# Mutating a helical minibinder against a CoA-binding domain-containing protein

The target was a CoA-binding domain-containing protein from the Bacteroidota/Chlorobiota group.

Target sequence: MRTTFNNWYDEKMRATEALSAETDRAEKTLETTSTIAIVGLSRSFHKDSQFVGRYLQNAGYDIVPVNPNADRILGEQSYPDLLSIPFPIDVIDVFLPPGVLPKAVDQALEMEPRPKAIWLQLGTGQNPEEEKKVSGSGIELYQNRCIKVDHQFLIRPKKQANTISET

Starting binder: SDDEEDEIQEEILSTLLNIAISILLALINGDDVDPDEADEILQILLGIYMGLDVKNPQLIMLFFVQVYRVRQKLEEKRQ

The predicted pose of the binder on its target:
Amino acid sequence: MRTTFNNWYDEKMRATEALSAETDRAEKTLETTSTIAIVGLSRSFHKDSQFVGRYLQNAGYDIVPVNPNADRILGEQSYPDLLSIPFPIDVIDVFLPPGVLPKAVDQALEMEPRPKAIWLQLGTGQNPEEEKKVSGSGIELYQNRCIKVDHQFLIRPKKQANTISET
Amino acid sequence: SDDEEDEIQEEILSTLLNIAISILLALINGDDVDPDEADEILQILLGIYMGLDVKNPQLIMLFFVQVYRVRQKLEEKRQ
Repeated sequence: MRTTFNNWYDEKMRATEALSAETDRAEKTLETTSTIAIVGLSRSFHKDSQFVGRYLQNAGYDIVPVNPNADRILGEQSYPDLLSIPFPIDVIDVFLPPGVLPKAVDQALEMEPRPKAIWLQLGTGQNPEEEKKVSGSGIELYQNRCIKVDHQFLIRPKKQANTISET
Repeated sequence: SDDEEDEIQEEILSTLLNIAISILLALINGDDVDPDEADEILQILLGIYMGLDVKNPQLIMLFFVQVYRVRQKLEEKRQ
């Protein structure tokens, strides 16, 4: 006699398999990243993009704000767009509404060198047109997920767990 | 608000549980773990998780990715 829990668990594991492969790639990207451009990083201390930016700085990443309405955010020079940044960027994190975020993806494809990945933050939904644009480009697109939560679950605890196991 | 407090508590408790599952993964990688005992620990962690009733879709997805990783590693150890 099977239980409802066993059926639910088996279904959950089947649904997780494809997500695990994507998450492995996201984890490796975060482990090998130095610079993160945050497009739509707010000047306001209370905004989600500010919380994410401060988290990533505290985690040791070099943050590059992209906001045409500010000269400096989180102690870093702000640039009006991605193409005006005069140095390579490893990862792009996007806090833009759906009508505007395609421009950031277009600019990422024009950068030299191209970034390794783009995170489209929570609330951006599905973007199949942007998925098509980046397909085959070498840029990995992570949609509708928070880069802070990914780092918090995939990177931070793994370092703590490895320290404990070495003792 | 009550909703903000619930979301913060959910994130904190999910993070603590994820630390536990990450420790389990590290121990399994160390080669001295009985797969049946590790599976028992995983079932305890899963039972605790179910009691948290997590609502955030990304936290749910990440937790089950970690469960999936443990399962895959234990299957490798059993072969």

All structures and changes in binding described here were computed, not measured.

## 1. L25I and Q43F

The L25I/Q43F mutant was predicted to gain affinity for the target. In the binder's second helix, Gln43 had only grazed the target's Phe5, whereas Phe43 packed against both Phe5 and Tyr9. Binder position 25, in the first helix, made no lasting contact as either residue. An aromatic ring meeting an aromatic patch was the likelier source of the gain, though neither change was tested alone. Both were carried forward as the baseline.

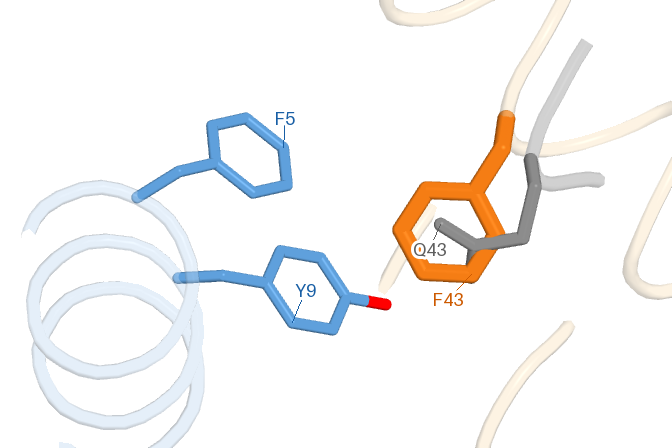
Q43F beside target Phe5 and Tyr9, with the old side chain gray, the new one orange and the target's residues blue. These views use one predicted model apiece and draw its polar contacts as dashes; the text goes by what most predictions agree on, which may be fewer bonds.

## 2. S22I and Q58L

Next came S22I with Q58L, and predicted binding was essentially unaffected. In the binder's third helix, Gln58 had packed against target Arg145, Cys146 and Val149 and hydrogen-bonded to Asp150 and the Cys146 backbone. Leu58 gave up those bonds and lay against target Leu122 and Val149. In the first helix, Ile22 packed on target Pro157 and Lys158, where serine had merely brushed the proline. Extra packing may have offset the lost bonds. The baseline stood.

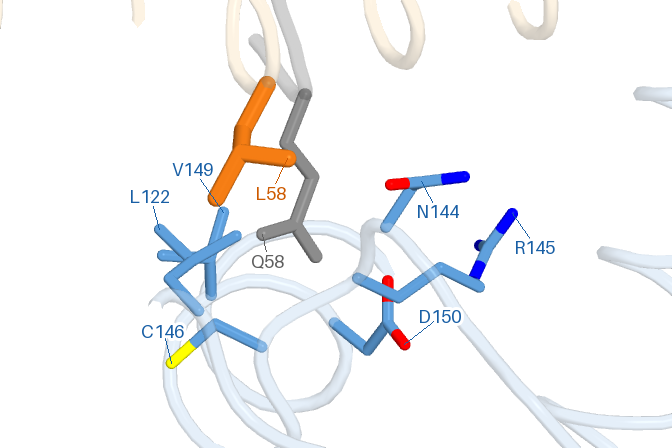
Q58L among target Leu122, Arg145, Cys146, Val149 and Asp150.

## 3. Q58Y and L62M

With Q58Y and L62M, modelled binding suffered badly. The binder's Tyr58 kept the glutamine's packing partners and its bond to target Asp150, but not the backbone bond. One turn along, Leu62 had sat against target Val149, Phe153 and Leu154, and methionine lost Val149. Binder Glu11 and Asn18 also lost their hydrogen bonds to target Gln152 and the Phe153 backbone, respectively, suggesting that the new shapes had disturbed the neighbouring helix.

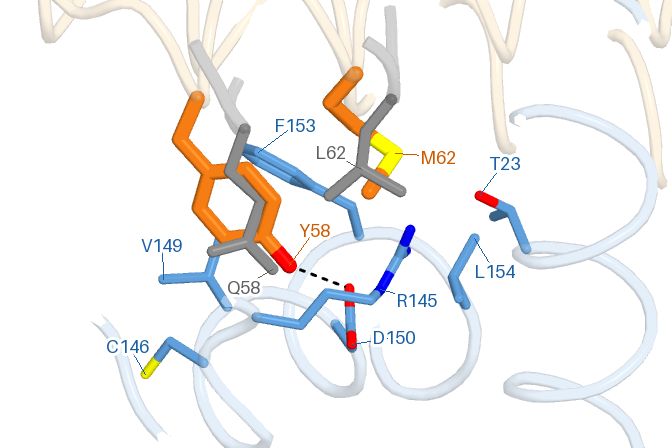
Q58Y and L62M near target Cys146, Val149, Asp150, Phe153 and Leu154.

## 4. N18L and M50V

With N18L and M50V, the design was expected to rank far below the baseline as a binder. In the first helix, Leu18 still packed on target Phe153 but had no amide to bond to its backbone. In the second, the shorter Val50 no longer reached target Trp8 as methionine had. Binder Thr15 picked up Phe153, while the Glu11 hydrogen bond disappeared. Each change removed an interaction, so either could have been responsible.

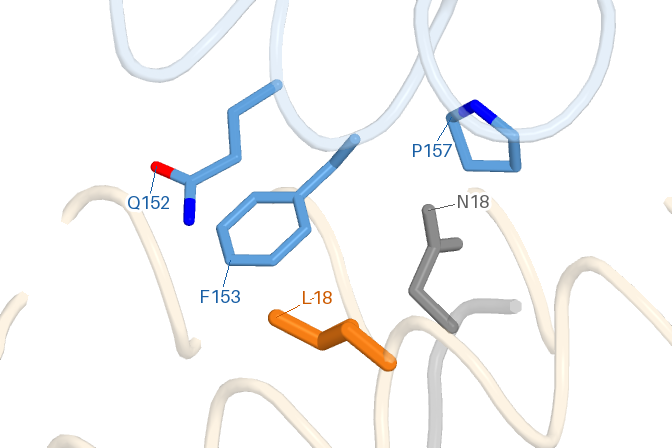
N18L beside target Gln152, Phe153 and Pro157.

## 5. L62Y and R71K

The L62Y/R71K mutant was predicted to lose much of its affinity. It could not be placed reliably on the target, so its contacts were unknown. In the baseline, binder Arg71 had formed a salt bridge with target Asp10 and packed on Met13, near the end of the third helix. Lysine kept the charge with less reach, while tyrosine may have been too bulky for the hydrophobic site of binder Leu62.

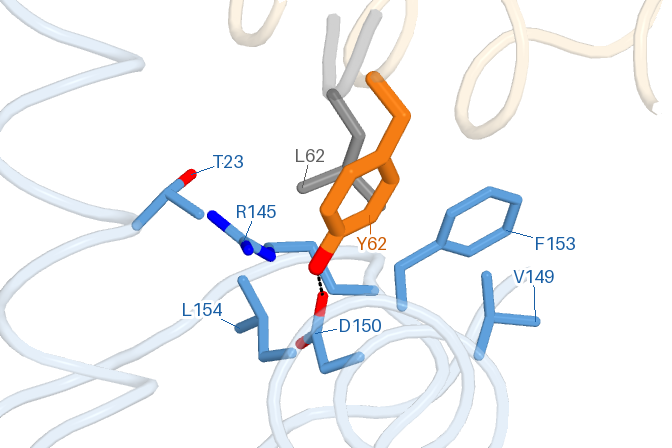
L62Y with target Val149, Asp150, Phe153 and Leu154.

## 6. Q58E and Y68F

When Q58E and Y68F were examined, computed binding was sharply diminished, and no dependable complex emerged. Glutamate at binder position 58 could not donate the glutamine's hydrogen bonds and would have brought a negative charge close to target Asp150. The binder's Tyr68 had lain across target Met13, Thr16, Glu17 and Ser20, and phenylalanine removed only its hydroxyl. Repulsion seemed the readier explanation, but the hydroxyl may have mattered too.

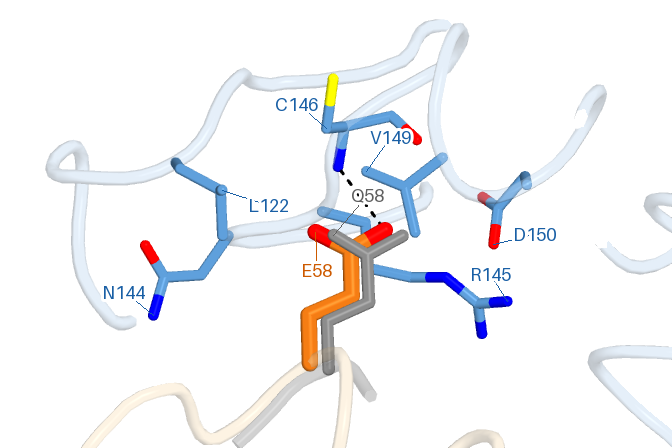
Q58E near target Arg145, Cys146, Val149 and Asp150.

## 7. F63W and R69H

For F63W with R69H, predicted binding fell steeply. The binder's Arg69, on the third helix, had formed salt bridges with target Asp24 and Glu27. Histidine, shorter and mostly uncharged, only skimmed target Ser20 and Asp24. Binder Phe63 had been in marginal contact with target Phe153, and tryptophan found no steady partner. Binder Glu11, Met50 and Val65 also lost their contacts with target Gln152, Trp8 and Thr16, respectively, so the disturbance reached well beyond the salt bridges.

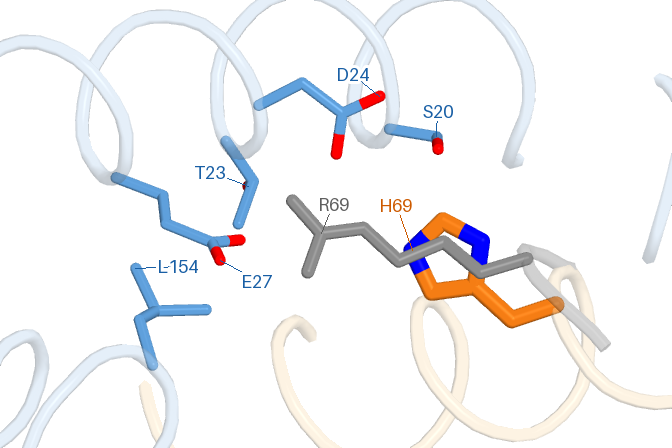
R69H facing target Ser20, Asp24 and Glu27.

## 8. E11L and R69E

E11L and R69E put the design far behind the baseline in predicted binding, with no trustworthy placement on the target. Leucine could replace neither the salt bridge from binder Glu11 to target Lys148 nor its hydrogen bond to Gln152. Glutamate at binder position 69 would have faced the target's acidic Asp24 and Glu27. Both changes plausibly spoiled the charge pairing.

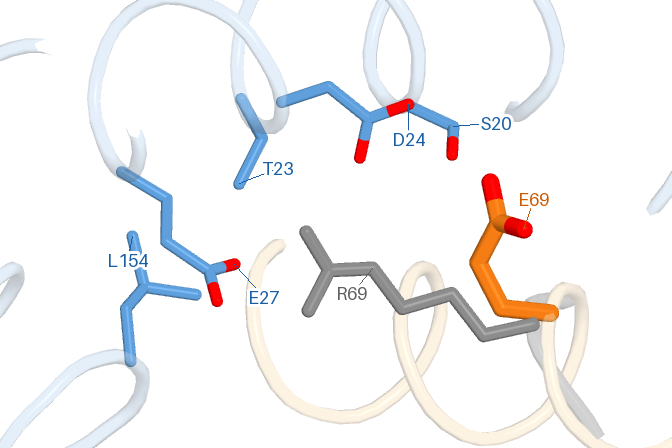
R69E near target Asp24 and Glu27, with the mutant laid onto the earlier design's pose.

## 9. Q58I and R71Q

The Q58I/R71Q mutant was expected to bind much more weakly, and its position on the target was uncertain. Glutamine at binder position 71 lacked the charge to pair with target Asp10. Isoleucine removed the hydrogen bonds of binder Gln58, but so had leucine, in a mutant that held level. Isoleucine's branching near the backbone, the lost salt bridge or the absence of S22I could each have made the difference.

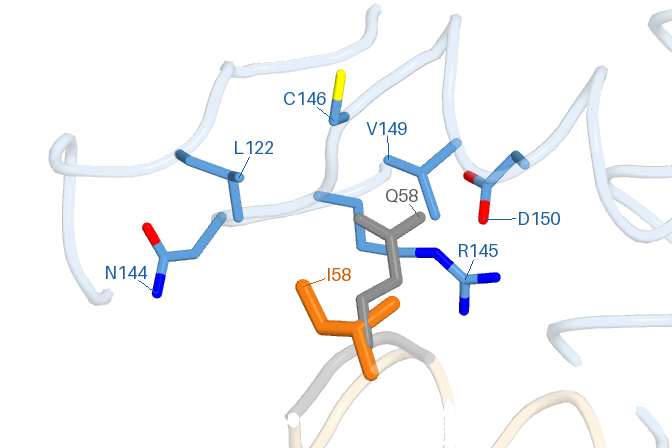
Q58I among target Leu122, Cys146, Val149 and Asp150.

## 10. L42G and R69K

L42G was paired with R69K, and modelled binding was greatly reduced. The binder's Lys69 kept the salt bridges to target Asp24 and Glu27. Binder Leu42 had made only glancing contact with target Tyr9, which glycine lost, and the Glu11 hydrogen bond went too. These contacts hardly explained so large a drop. Glycine may have destabilized the second helix right beside binder Phe43.

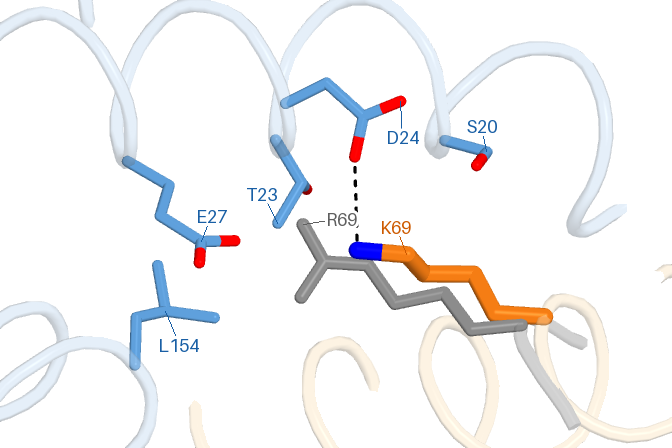
R69K facing target Asp24 and Glu27.

## 11. L62A and V67W

With L62A and V67W, predicted binding deteriorated severely, and no convincing complex was found. Alanine would have left a gap where binder Leu62 had met target Val149, Phe153 and Leu154. Further along the third helix, Val67 had fitted against target Tyr9 and Met13, where tryptophan may have been too large. Either a cavity or a clash could have unseated the helix.

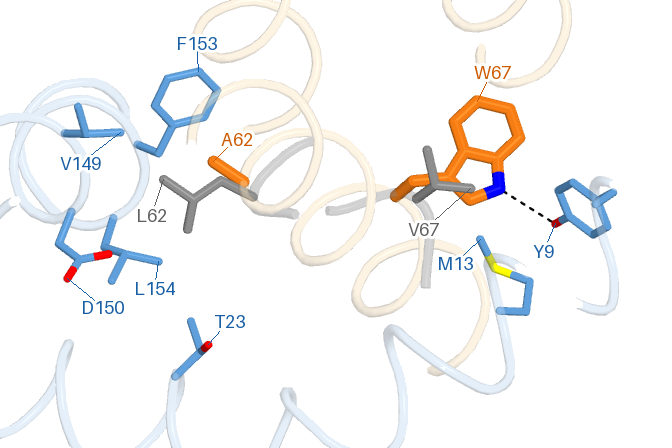
L62A and V67W with target Tyr9, Met13, Val149, Phe153 and Leu154.

## 12. L42S and Q58N

The design carrying L42S and Q58N likely ranked far below the baseline as a binder. Its shorter Asn58 kept the bond to the target's Cys146 backbone and packed on Leu122 and Val149, but lost Asp150. Binder Ser42 made no lasting contact. The salt bridge from binder Glu11 to target Lys148 and the bond from binder Asn18 to target Phe153 both vanished. As with glycine, losing leucine at position 42 may have weakened the binder's own fold.

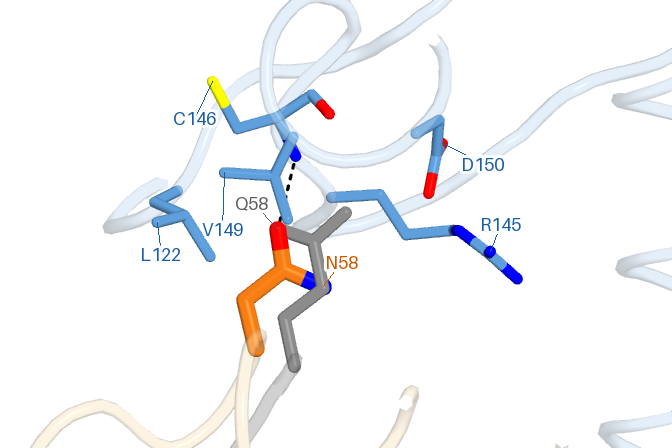
Q58N among target Leu122, Cys146, Val149 and Asp150.

## 13. S22W and D39E

The S22W/D39E mutant was predicted to bind more tightly. Where binder Ser22 had scarcely reached target Pro157, tryptophan packed on Leu154, Pro157 and Lys158 and hydrogen-bonded to the Phe153 backbone. The indole offered more surface than the earlier isoleucine, plus a hydrogen-bond donor. Binder position 39 stayed clear of the target as either acid, while binder Leu46 gained packing on target Phe5 and Trp8. The tryptophan probably drove the gain, although it was not tested alone. Both changes entered the baseline.

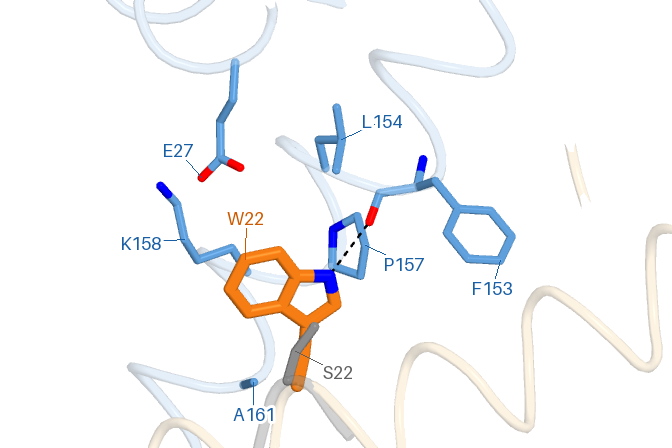
S22W against target Phe153, Leu154, Pro157 and Lys158.

## 14. G47K and V65Y

Adding G47K and V65Y greatly diminished computed binding. In the binder's third helix, Val65 had nestled among target Thr16, Leu19, Ser20 and Thr23. Tyrosine left Thr16 and Leu19, reached Leu154 and hydrogen-bonded to Asp24 and Glu27, while binder Arg69 lost its bridge to Asp24. In the second helix, Lys47 touched target Phe5, which glycine had not. Other contacts formed, but binder Phe43 lost target Tyr9 and binder Tyr68 lost target Thr16. The larger side chains appeared to have shifted a well-fitted interface.

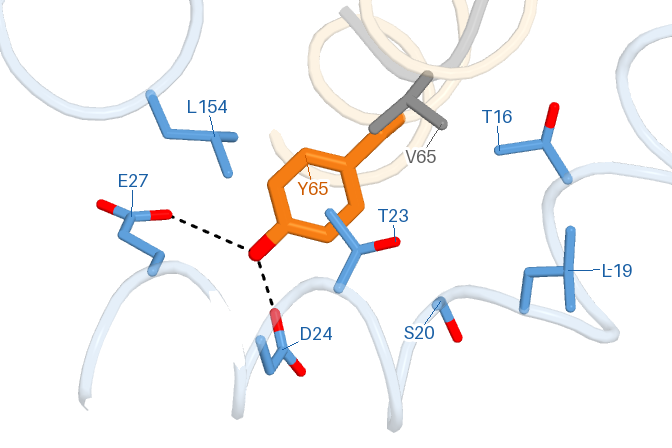
V65Y among target Thr16, Leu19, Ser20, Thr23, Asp24 and Glu27.

## 15. S14D and L62K

With S14D and L62K, predicted binding suffered heavily, and the binder had no reliable position on the target. Ser14, in its first helix, and Leu62 had both packed on target Phe153. The changes would have pressed charges against that nonpolar surface, probably at a high cost in desolvation.

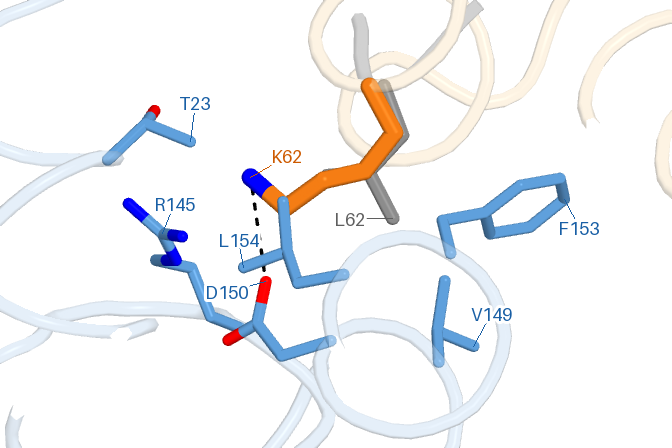
L62K with target Val149, Asp150, Phe153 and Leu154.

## The final design

The best design was mutant 13, carrying L25I, S22W, D39E and Q43F. It was predicted to bind far better than the starting design, with a confidently modelled interface.

Final binder: SDDEEDEIQEEILSTLLNIAIWILIALINGDDVDPDEAEEILFILLGIYMGLDVKNPQLIMLFFVQVYRVRQKLEEKRQ

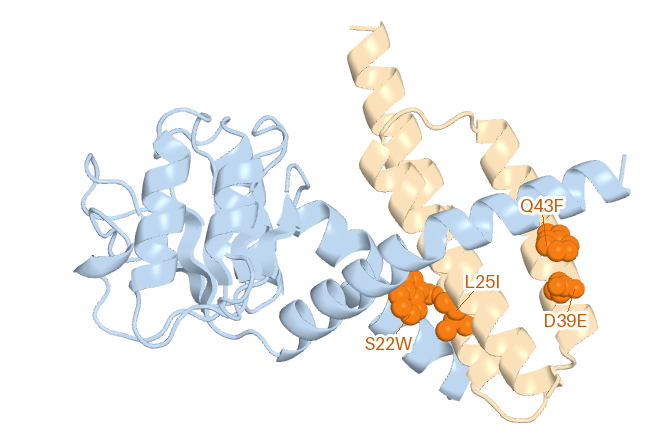
The final complex, with the target pale blue, the binder pale orange and side chains that differ from the start as orange spheres.

## What the target wanted

The predictions favored aromatic side chains where the binder had barely reached the target: Phe43 against target Phe5 and Tyr9, and Trp22 against target Leu154, Pro157 and Lys158. Binder Leu46 and Met50 extended the first of those patches to target Trp8.

The binder's third helix carried much of the interface, and the models preferred its existing shapes: Leu62 against target Val149, Phe153 and Leu154, compact valines at 65 and 67, and Tyr68 along the target helix bearing Met13. Every mutant that replaced Leu62 fared far worse, although each carried a second change.

Among polar positions, the predictions favored binder Glu11 opposite target Lys148, Arg69 opposite Asp24 and Glu27, and Arg71 opposite Asp10. Binder Asn18 and Gln58 supplied amides that bonded to the target's backbone, and the only tolerated replacement at 58 was leucine, alongside S22I.

The predictions argued against acids facing the target's acids, charges against its Phe153, extra bulk at already filled sites, and glycine or serine in place of binder Leu42. Since changes always came in pairs, these preferences remained inferences, and new contacts alone did not guarantee better predicted binding.